A binder for this site on the PNT domain of human Protein C-ets-2 had to cover a patch of aromatic and aliphatic side chains while accommodating the charged groups, many of them acidic, around its edge. All structures here were computed, so every effect on binding is a prediction rather than a measurement.

Target sequence: ATFSGFKKEQRRLGIPKNPWLWSEQQVCQWLLWATNEFSLVNVNLQRFGMNGQMLCNLGKERFLELAPDFVGDILWEHLEQMIKEN

Starting design, a 93-residue helical minibinder: GPTIPEHRAAFERAVRMFDAAVRDFEEEKDVEDRIEYFKKAKILYVVSKTQARRLQAMEPSPEVRKTIARVERVYAKAEAEYEKLIAAKKAAQ

In silico complex, binder last:
Amino acid sequence: ATFSGFKKEQRRLGIPKNPWLWSEQQVCQWLLWATNEFSLVNVNLQRFGMNGQMLCNLGKERFLELAPDFVGDILWEHLEQMIKEN
Amino acid sequence: GPTIPEHRAAFERAVRMFDAAVRDFEEEKDVEDRIEYFKKAKILYVVSKTQARRLQAMEPSPEVRKTIARVERVYAKAEAEYEKLIAAKKAAQ
């Protein structure tokens, strides 16, 4: 298969299925994957210098302040999807 | 904040990406890859609706309304196919 989604990236890099368990490095790995997968521009990785616990505790409003408009909408939906699955 | 042309570009991009994800879902044979393509399509569906809502609040447009109606019909079909896929996968366990 030519598409593997984030699940394959998680397996390759040892990233937990549950975002609550991510290290700061694993949050960064997720953002880099998402940037490529969704062709995002201007993702400010420095603003996401946090682990999964901090990330998941942000809530939607605070999360969207860190990543504007289109970019933030995509990232939030994917994060929320993963949280709900775990 | 973003101008009307910028919001329109974001909407059009979300819709193009949504359509591509649905095509990938429809064409893919591997169950796990199909699941991942649908999850991508769902994200882009929600984002497309968010962008449409923002545009309509700024500048009501029959074209945006028509496009989002089509997106909703495409998604409904894909969702029904996904539900069958998940049911079949579960039955095989």
């Amino acid at each position: 298969a030519t598409f593997s989604g984030f699940k394959k990236e998680q397996r390759r890099l040892g990233i937990p299925k549950n975002p609550w368990l991510w290290s700061e490095q694993q949050v960064c790995q997720w953002l880099l994957w998402a940037t490529n997968e969704f062709s995002l521009v201007n993702v400010n990785l420095q603003r996401f210098g946090m682990n999964g616990q901090m990330l998941c505790n942000l809530g939607k409003e605070r999360f969207l302040e860190l990543a504007p408009d289109f970019v933030g909408d995509i990232l939030w939906e994917h994060l929320e999807q993963m949280i709900k699955e775990n | 904040g973003p101008t009307i042309p910028e919001h329109r570009a974001a909407f059009e991009r979300a819709v193009r990406m949504f359509d591509a994800a649905v095509r990938d879902f429809e064409e893919e044979k591997d169950v796990e890859d199909r699941i991942e393509y649908f999850k991508k399509a769902k994200i882009l569906y929600v984002v497309s609706k968010t962008q449409a809502r923002r545009l309509q609040a700024m500048e009501p447009s029959p074209e945006v309304r028509k496009t989002i109606a089509r997106v909703e019909r495409v998604y409904a079909k894909a969702e029904a196919e996904y539900e069958k896929l998940i049911a079949a996968k579960k039955a095989a366990q």

In the starting model, binder helix 2 laid Ile43, Leu44 and Val47 across the target's Phe38, Phe70 and Ile74. The binder's Lys39, Lys40 and Arg54 paired with target Glu85, Glu37 and Asp73, respectively, while its Arg13 reached over from helix 1. Each candidate was made from the baseline, meaning the best binder design up to that point.

## Candidate 1

R13L/Q51K/R54Y replaced three polar residues. Arg13 had hydrogen-bonded to the backbone of target Phe38 and Ser39, while Gln51 and Arg54 both engaged target Asp73. Set against the baseline, the variant's predicted binding was far inferior. Lys51 paired with target Asp69 and Asp73, but Leu13 kept only a contact with target Phe70, and Tyr54 found no lasting partner. The lost backbone bonds and arginine salt bridge probably outweighed the gain.

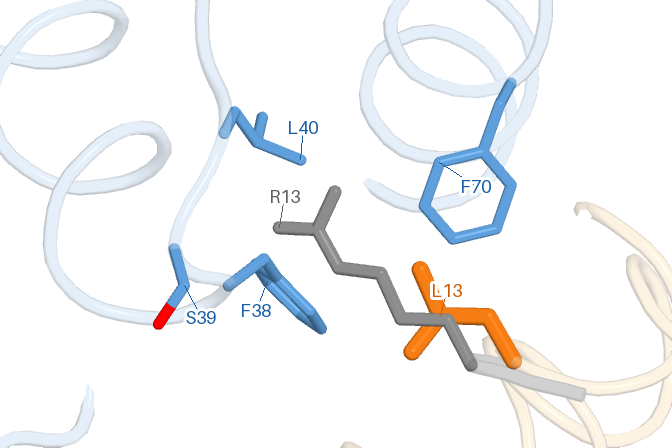
R13L, with the old side chain gray, the new one orange, and target Phe38, Ser39, Leu40 and Phe70 blue. Here and below, any dashes link polar atoms that lie close in one sampled model; the description keeps to bonds found in a majority of the models.

## Candidate 2

In M17Y/K42Y/L44Y/R54L, Met17 and Leu44 had rested on target Phe38, Lys42 had grazed target Gln81, and Arg54 had paired with target Asp73. The variant was modelled as a much worse binder than the baseline. It could not be placed reliably on the target, so crowding of Phe38 by tyrosines remained only a plausible explanation.

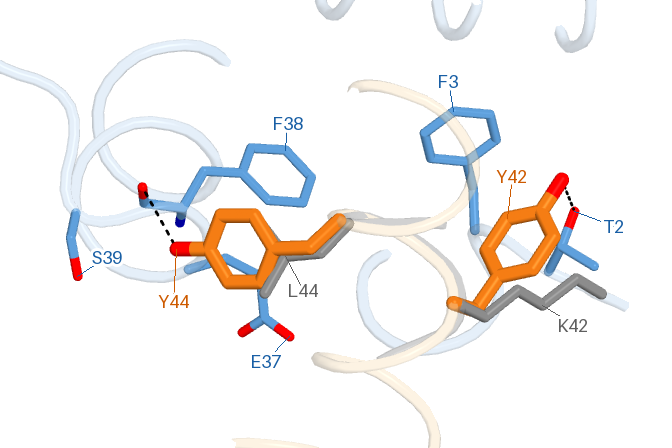
L44Y and K42Y near target Phe3, Glu37 and Phe38, with the old binder overlaid on the new pose.

## Candidate 3

R13K/D33E/T50N/A69E changed the backbone-binding Arg13 and three peripheral residues: Asp33 brushed the target's N-terminus, Thr50 brushed target Asp73, and Ala69 in helix 3 had no stable contact. Predicted engagement persisted essentially unchanged. Lys13 kept the bond to target Ser39 but not Phe38, while Glu33 bonded to the backbone of target Phe3 and Ser4. Gains and losses may have cancelled, and the baseline stayed.

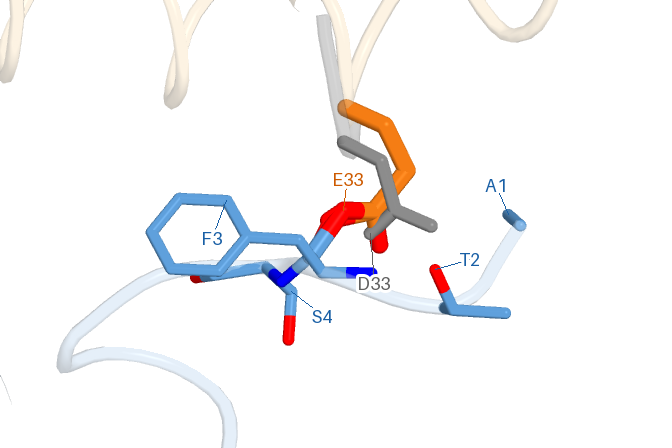
D33E beside target Ala1, Thr2, Phe3 and Ser4.

## Candidate 4

R13A/I43H/L44F/Q51I reached the centre, where Ile43 lay among target Phe38, Ile74, Glu77, His78 and Gln81, and Leu44 also met Phe38. Binder Arg13 and Gln51 supplied hydrogen bonds alongside. Of baseline and variant, the better predicted binder was the baseline, by far. No dependable pose emerged; placing a polar ring in the hydrophobic centre while removing nearby hydrogen bonds may have been too disruptive.

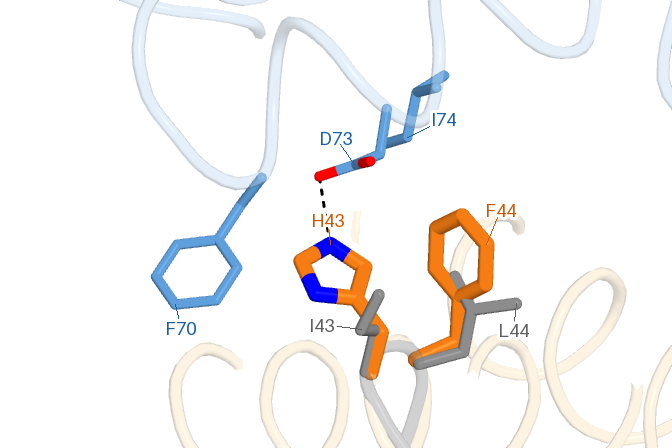
I43H and L44F near target Phe70, Asp73 and Ile74, with the old binder overlaid on the new pose.

## Candidate 5

R13K/K39N/L44M/Q51H revisited three of those positions and added Lys39, which lay against target Gln81 and formed a salt bridge with Glu85. Here the changes lowered predicted binding. Met44 spread over target Phe38, Phe70 and Ile74, and His51 preserved the glutamine's contacts, but Asn39 only skimmed target Gln81. Since R13K had been tolerated in candidate 3, losing the long, charged Lys39 was the leading suspect.

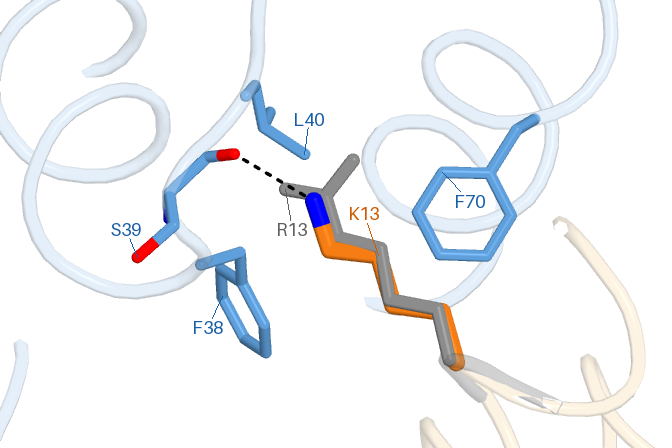
R13K beside target Phe38, Ser39, Leu40 and Phe70.

## Candidate 6

G1M/K40D/I43M altered the binder's free N-terminus, its central Ile43, and Lys40, which touched target Phe38 and paired with Glu37. Compared with the baseline, computed binding proved far inferior. The binder shifted: Asp40 turned to target Thr2 and Phe3, Met43 also reached Phe3, and binder Arg13 lost its backbone bonds. Repulsion between Asp40 and target Glu37 could have driven the move.

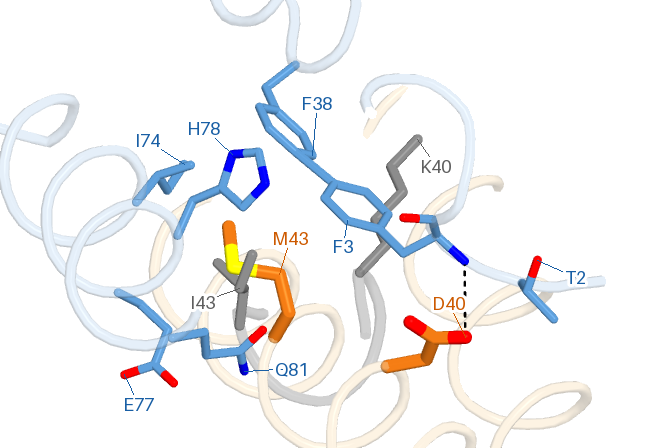
I43M and K40D among target residues including Phe3, Phe38, Ile74 and His78.

## Candidate 7

D33E/R73K preserved both charges. Asp33 had lightly touched the target's N-terminus, and binder Arg73 in helix 3 had no regular partner. The variant was predicted to be about as good a binder as the baseline, which was retained. Glu33 met target Ala1 and hydrogen-bonded to Ser4, suggesting again that extra contact with this end of the target was worth little.

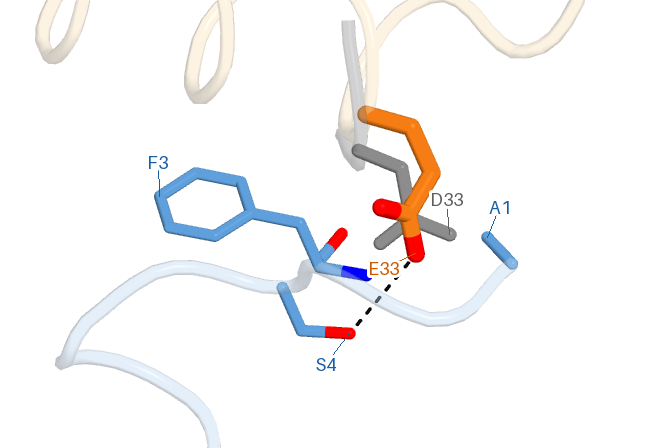
D33E beside target Ala1, Phe3 and Ser4.

## Candidate 8

E6D/V46K shortened Glu6, which made no steady contact from helix 1, and replaced Val46, which leaned on target Glu77. Modelled engagement intensified slightly, and this became the baseline. Asp6 remained unengaged, while Lys46 still lay along target Glu77. A positive side chain may have suited that acidic neighbour, although no salt bridge appeared and target Lys84 was close.

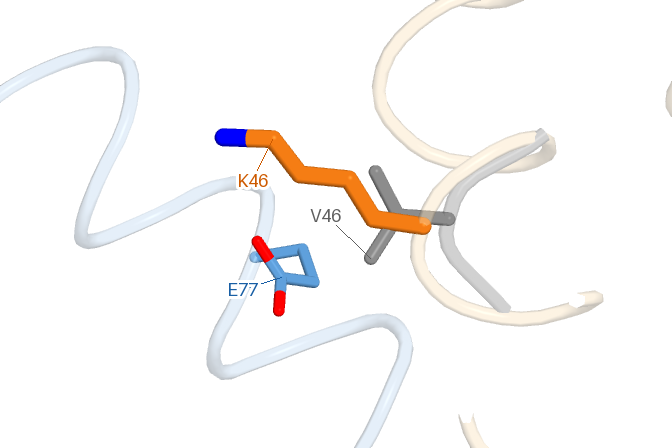
V46K beside target Glu77.

## Candidate 9

A14G/K40D/I43L/Q51H changed Ala14, at the fringe of target Phe70, the central Ile43, and Lys40 and Gln51, the partners of target Glu37 and Asp73. Between the two designs, the baseline was the much better predicted binder. The pose moved, taking Asp40 to target Ala1 and Phe3 and Leu43 off target Phe38; His51 touched target Asp73 without a hydrogen bond. A second shift with K40D implicated the charge reversal, though it was never tested alone.

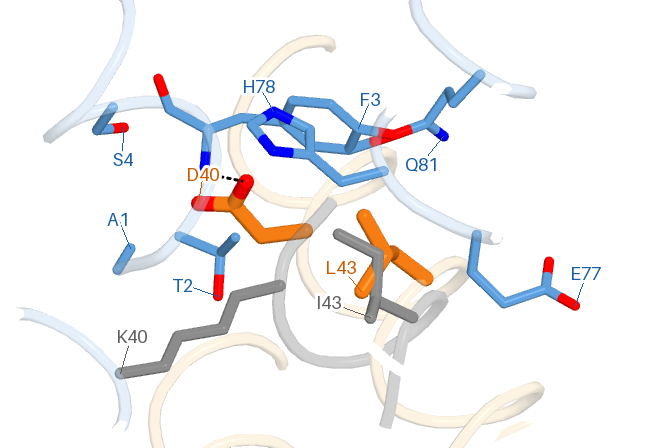
I43L and K40D among target residues including Phe3, Glu77, His78 and Gln81.

## Candidate 10

K39Y/T50H put rings in place of Lys39, the partner of target Gln81 and Glu85, and Thr50, which skimmed target Asp73. Here the changes sharply lowered predicted binding. Tyr39 lay against target His78, Gln81 and Glu85 without the former salt bridge or hydrogen bond, and His50 stayed marginal. Binder Ile43 and Val47 also lost some contacts. Aromatic packing apparently could not replace the lysine's polar interactions.

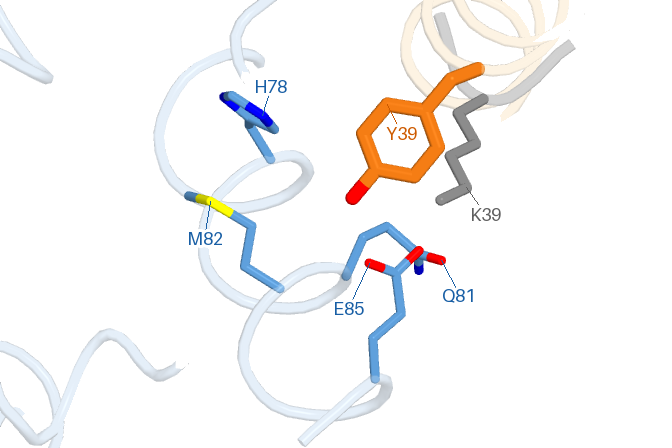
K39Y beside target His78, Gln81, Met82 and Glu85.

## Candidate 11

I43V/L44M reshaped the centre, where both residues touched target Phe38 and Ile43 also met target Glu77, His78 and Gln81. Set against the baseline, its computed binding was superior, and both changes were kept. Val43 and Met44 each contacted target Phe38 and Ile74, and binder Lys40 gained a bond to the backbone of target Glu37. A smaller branched residue beside a flexible one probably fitted the patch more closely.

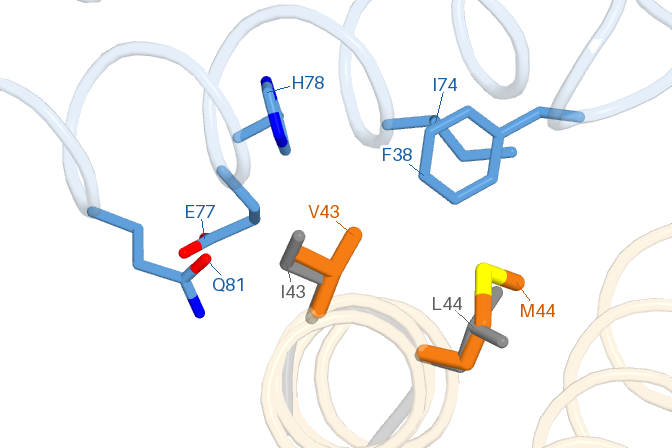
I43V and L44M against target Phe38, Ile74, Glu77, His78 and Gln81.

## Candidate 12

In D24N/K42E/I86L, only Lys42 had reached the target, glancing off Gln81; Asp24 and Ile86 sat in binder helices 1 and 3. The variant was a slightly better predicted binder than the baseline and replaced it. Glu42 hydrogen-bonded to target Gln81, whose amide can donate to a carboxylate. That bond was a plausible, though unisolated, source of the gain.

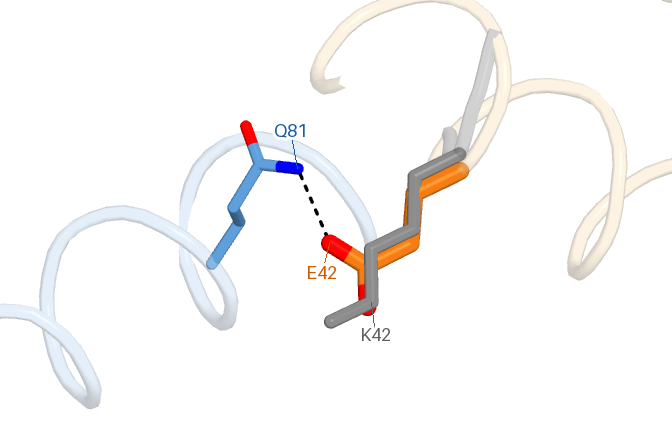
K42E beside target Gln81.

## Candidate 13

P5A/R53E changed residues in helices 1 and 2 that had no consistent target contact. Predicted engagement remained about the same, and the baseline stood. Neither new side chain engaged the target, and minor contact changes elsewhere seemed to matter little.

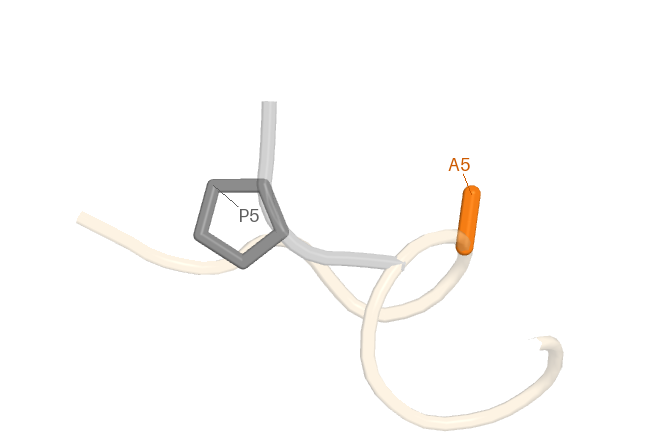
P5A, with the old binder overlaid on the new pose and no target residue close enough to draw.

## Candidate 14

R13F/M44L/K46S/Q51Y replaced the backbone-binding Arg13, Met44 on target Phe38 and Ile74, Lys46 on target Glu77, and Gln51 on target Phe70 and Asp73. Of the two, the better modelled binder was the baseline. Phe13 and Tyr51 both met target Phe70, Tyr51 hydrogen-bonded there and to Asp73, and Ser46 still touched target Glu77. However, Phe13 could not make the arginine's bonds and Leu44 fell short of target Ile74, losses that probably dominated.

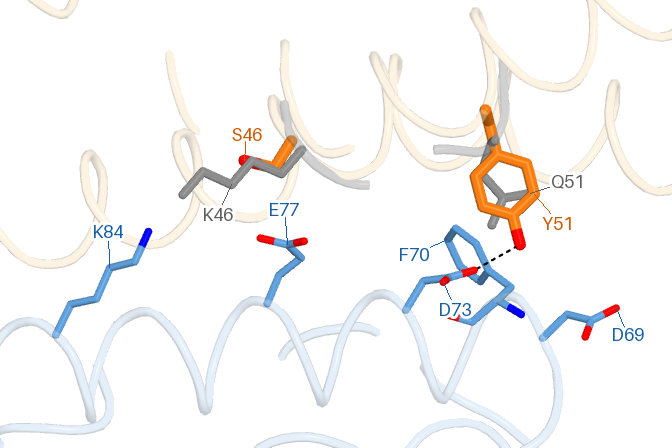
Q51Y and K46S near target Asp69, Phe70, Asp73, Glu77 and Lys84.

## Candidate 15

E36F/K40L made two charged positions hydrophobic. Glu36 had rested on target Phe3 and Gly5, while Lys40 touched target Phe3 and Phe38 and paired with Glu37. Here the changes greatly lowered expected binding. No trustworthy pose was available to explain this, but loss of the salt bridge would fit both K40D candidates as well.

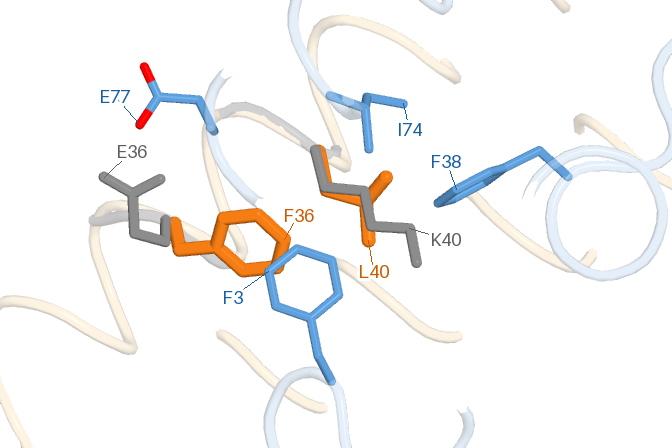
E36F and K40L near target Phe3, Phe38, Ile74 and Glu77, with the old binder overlaid on the new pose.

## Candidate 16

P5A/E27R/R53E/E59V combined candidate 13's pair with changes in helix 1 and a loop, all at positions without steady target contact. Compared with the baseline, predicted binding was superior, and all four changes were carried forward. None of the new residues engaged the target, so contacts did not explain the gain. The earlier neutral result pointed to E27R, E59V or their combination with that pair.

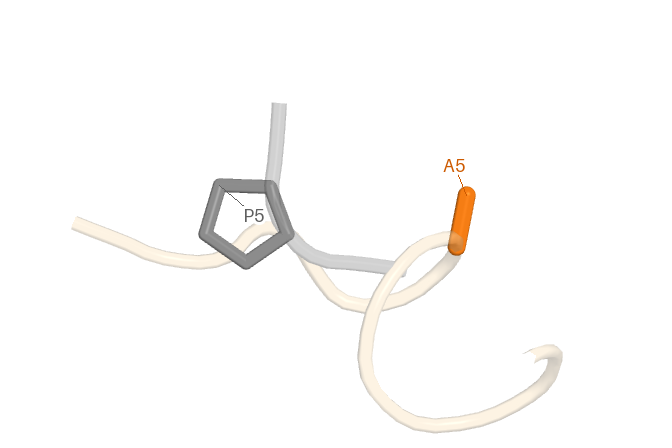
P5A in an overlay of the old binder on the new pose, with no target residue near enough to show.

## Candidate 17

A10K/E36S changed Ala10, which sat on target Phe70, and Glu36, which sat on target Phe3 and Gly5. In the prediction, the variant was probably a worse binder than the baseline, and it was not kept. Lys10 retained its contact and added a salt bridge to target Asp69, while Ser36 bonded to the backbone of target Ser4. Lost packing from the longer glutamate may have offset these additions.

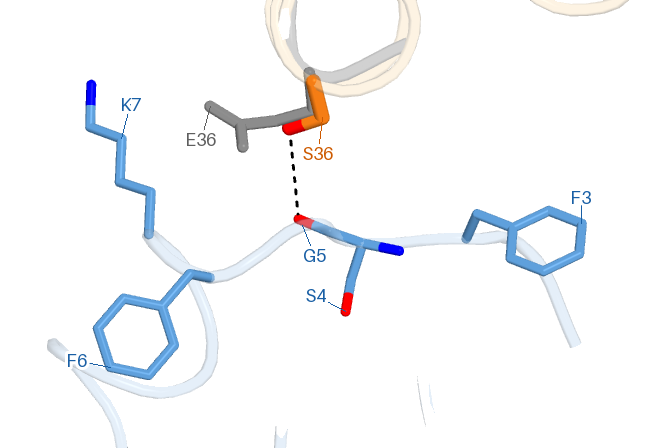
E36S beside target Phe3, Ser4, Gly5, Phe6 and Lys7.

## The resulting design

Candidate 16 was the best overall and was predicted to bind far better than the start. It carried P5A/E6D/D24N/E27R/K42E/I43V/L44M/V46K/R53E/E59V/I86L.

Final sequence: GPTIADHRAAFERAVRMFDAAVRNFEREKDVEDRIEYFKKAEVMYKVSKTQAERLQAMVPSPEVRKTIARVERVYAKAEAEYEKLLAAKKAAQ

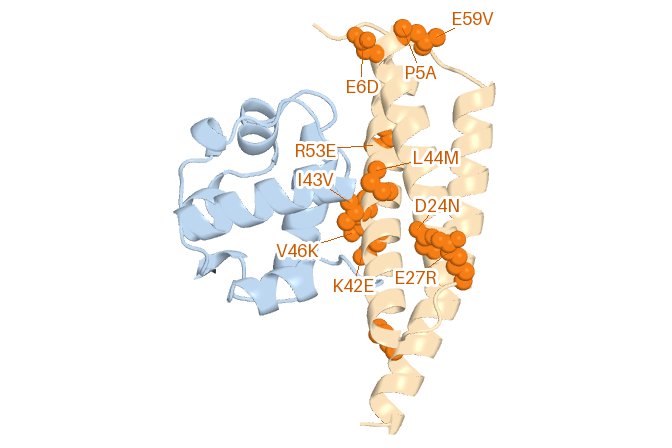
The final complex, with the target pale blue, the binder pale orange, and side chains that differ from the start as orange spheres.

## What the target wanted

The predictions favored a nonaromatic, hydrophobic centre on binder helix 2, with Val43, Met44 and Val47 covering the region around target Phe38 and Ile74. Around it, they favored long basic side chains at binder positions 39, 40 and 54, facing target Glu85, Glu37 and Asp73. Hydrogen bonds completed the rim: from binder Arg13 to the backbone of target Phe38 and Ser39, and from binder Gln51 to target Asp73. Binder Glu42 and Lys46, facing target Gln81 and Glu77, each accompanied a slight gain.

Because changes came in groups, the warnings were inferences. The predictions disfavored replacing binder Lys39 or Lys40, especially with an acid at 40, removing the hydrogen-bond donor at 13, and putting rings at 43 or 44. They favored refining the central fit while preserving the polar rim over trading that rim for hydrophobic bulk.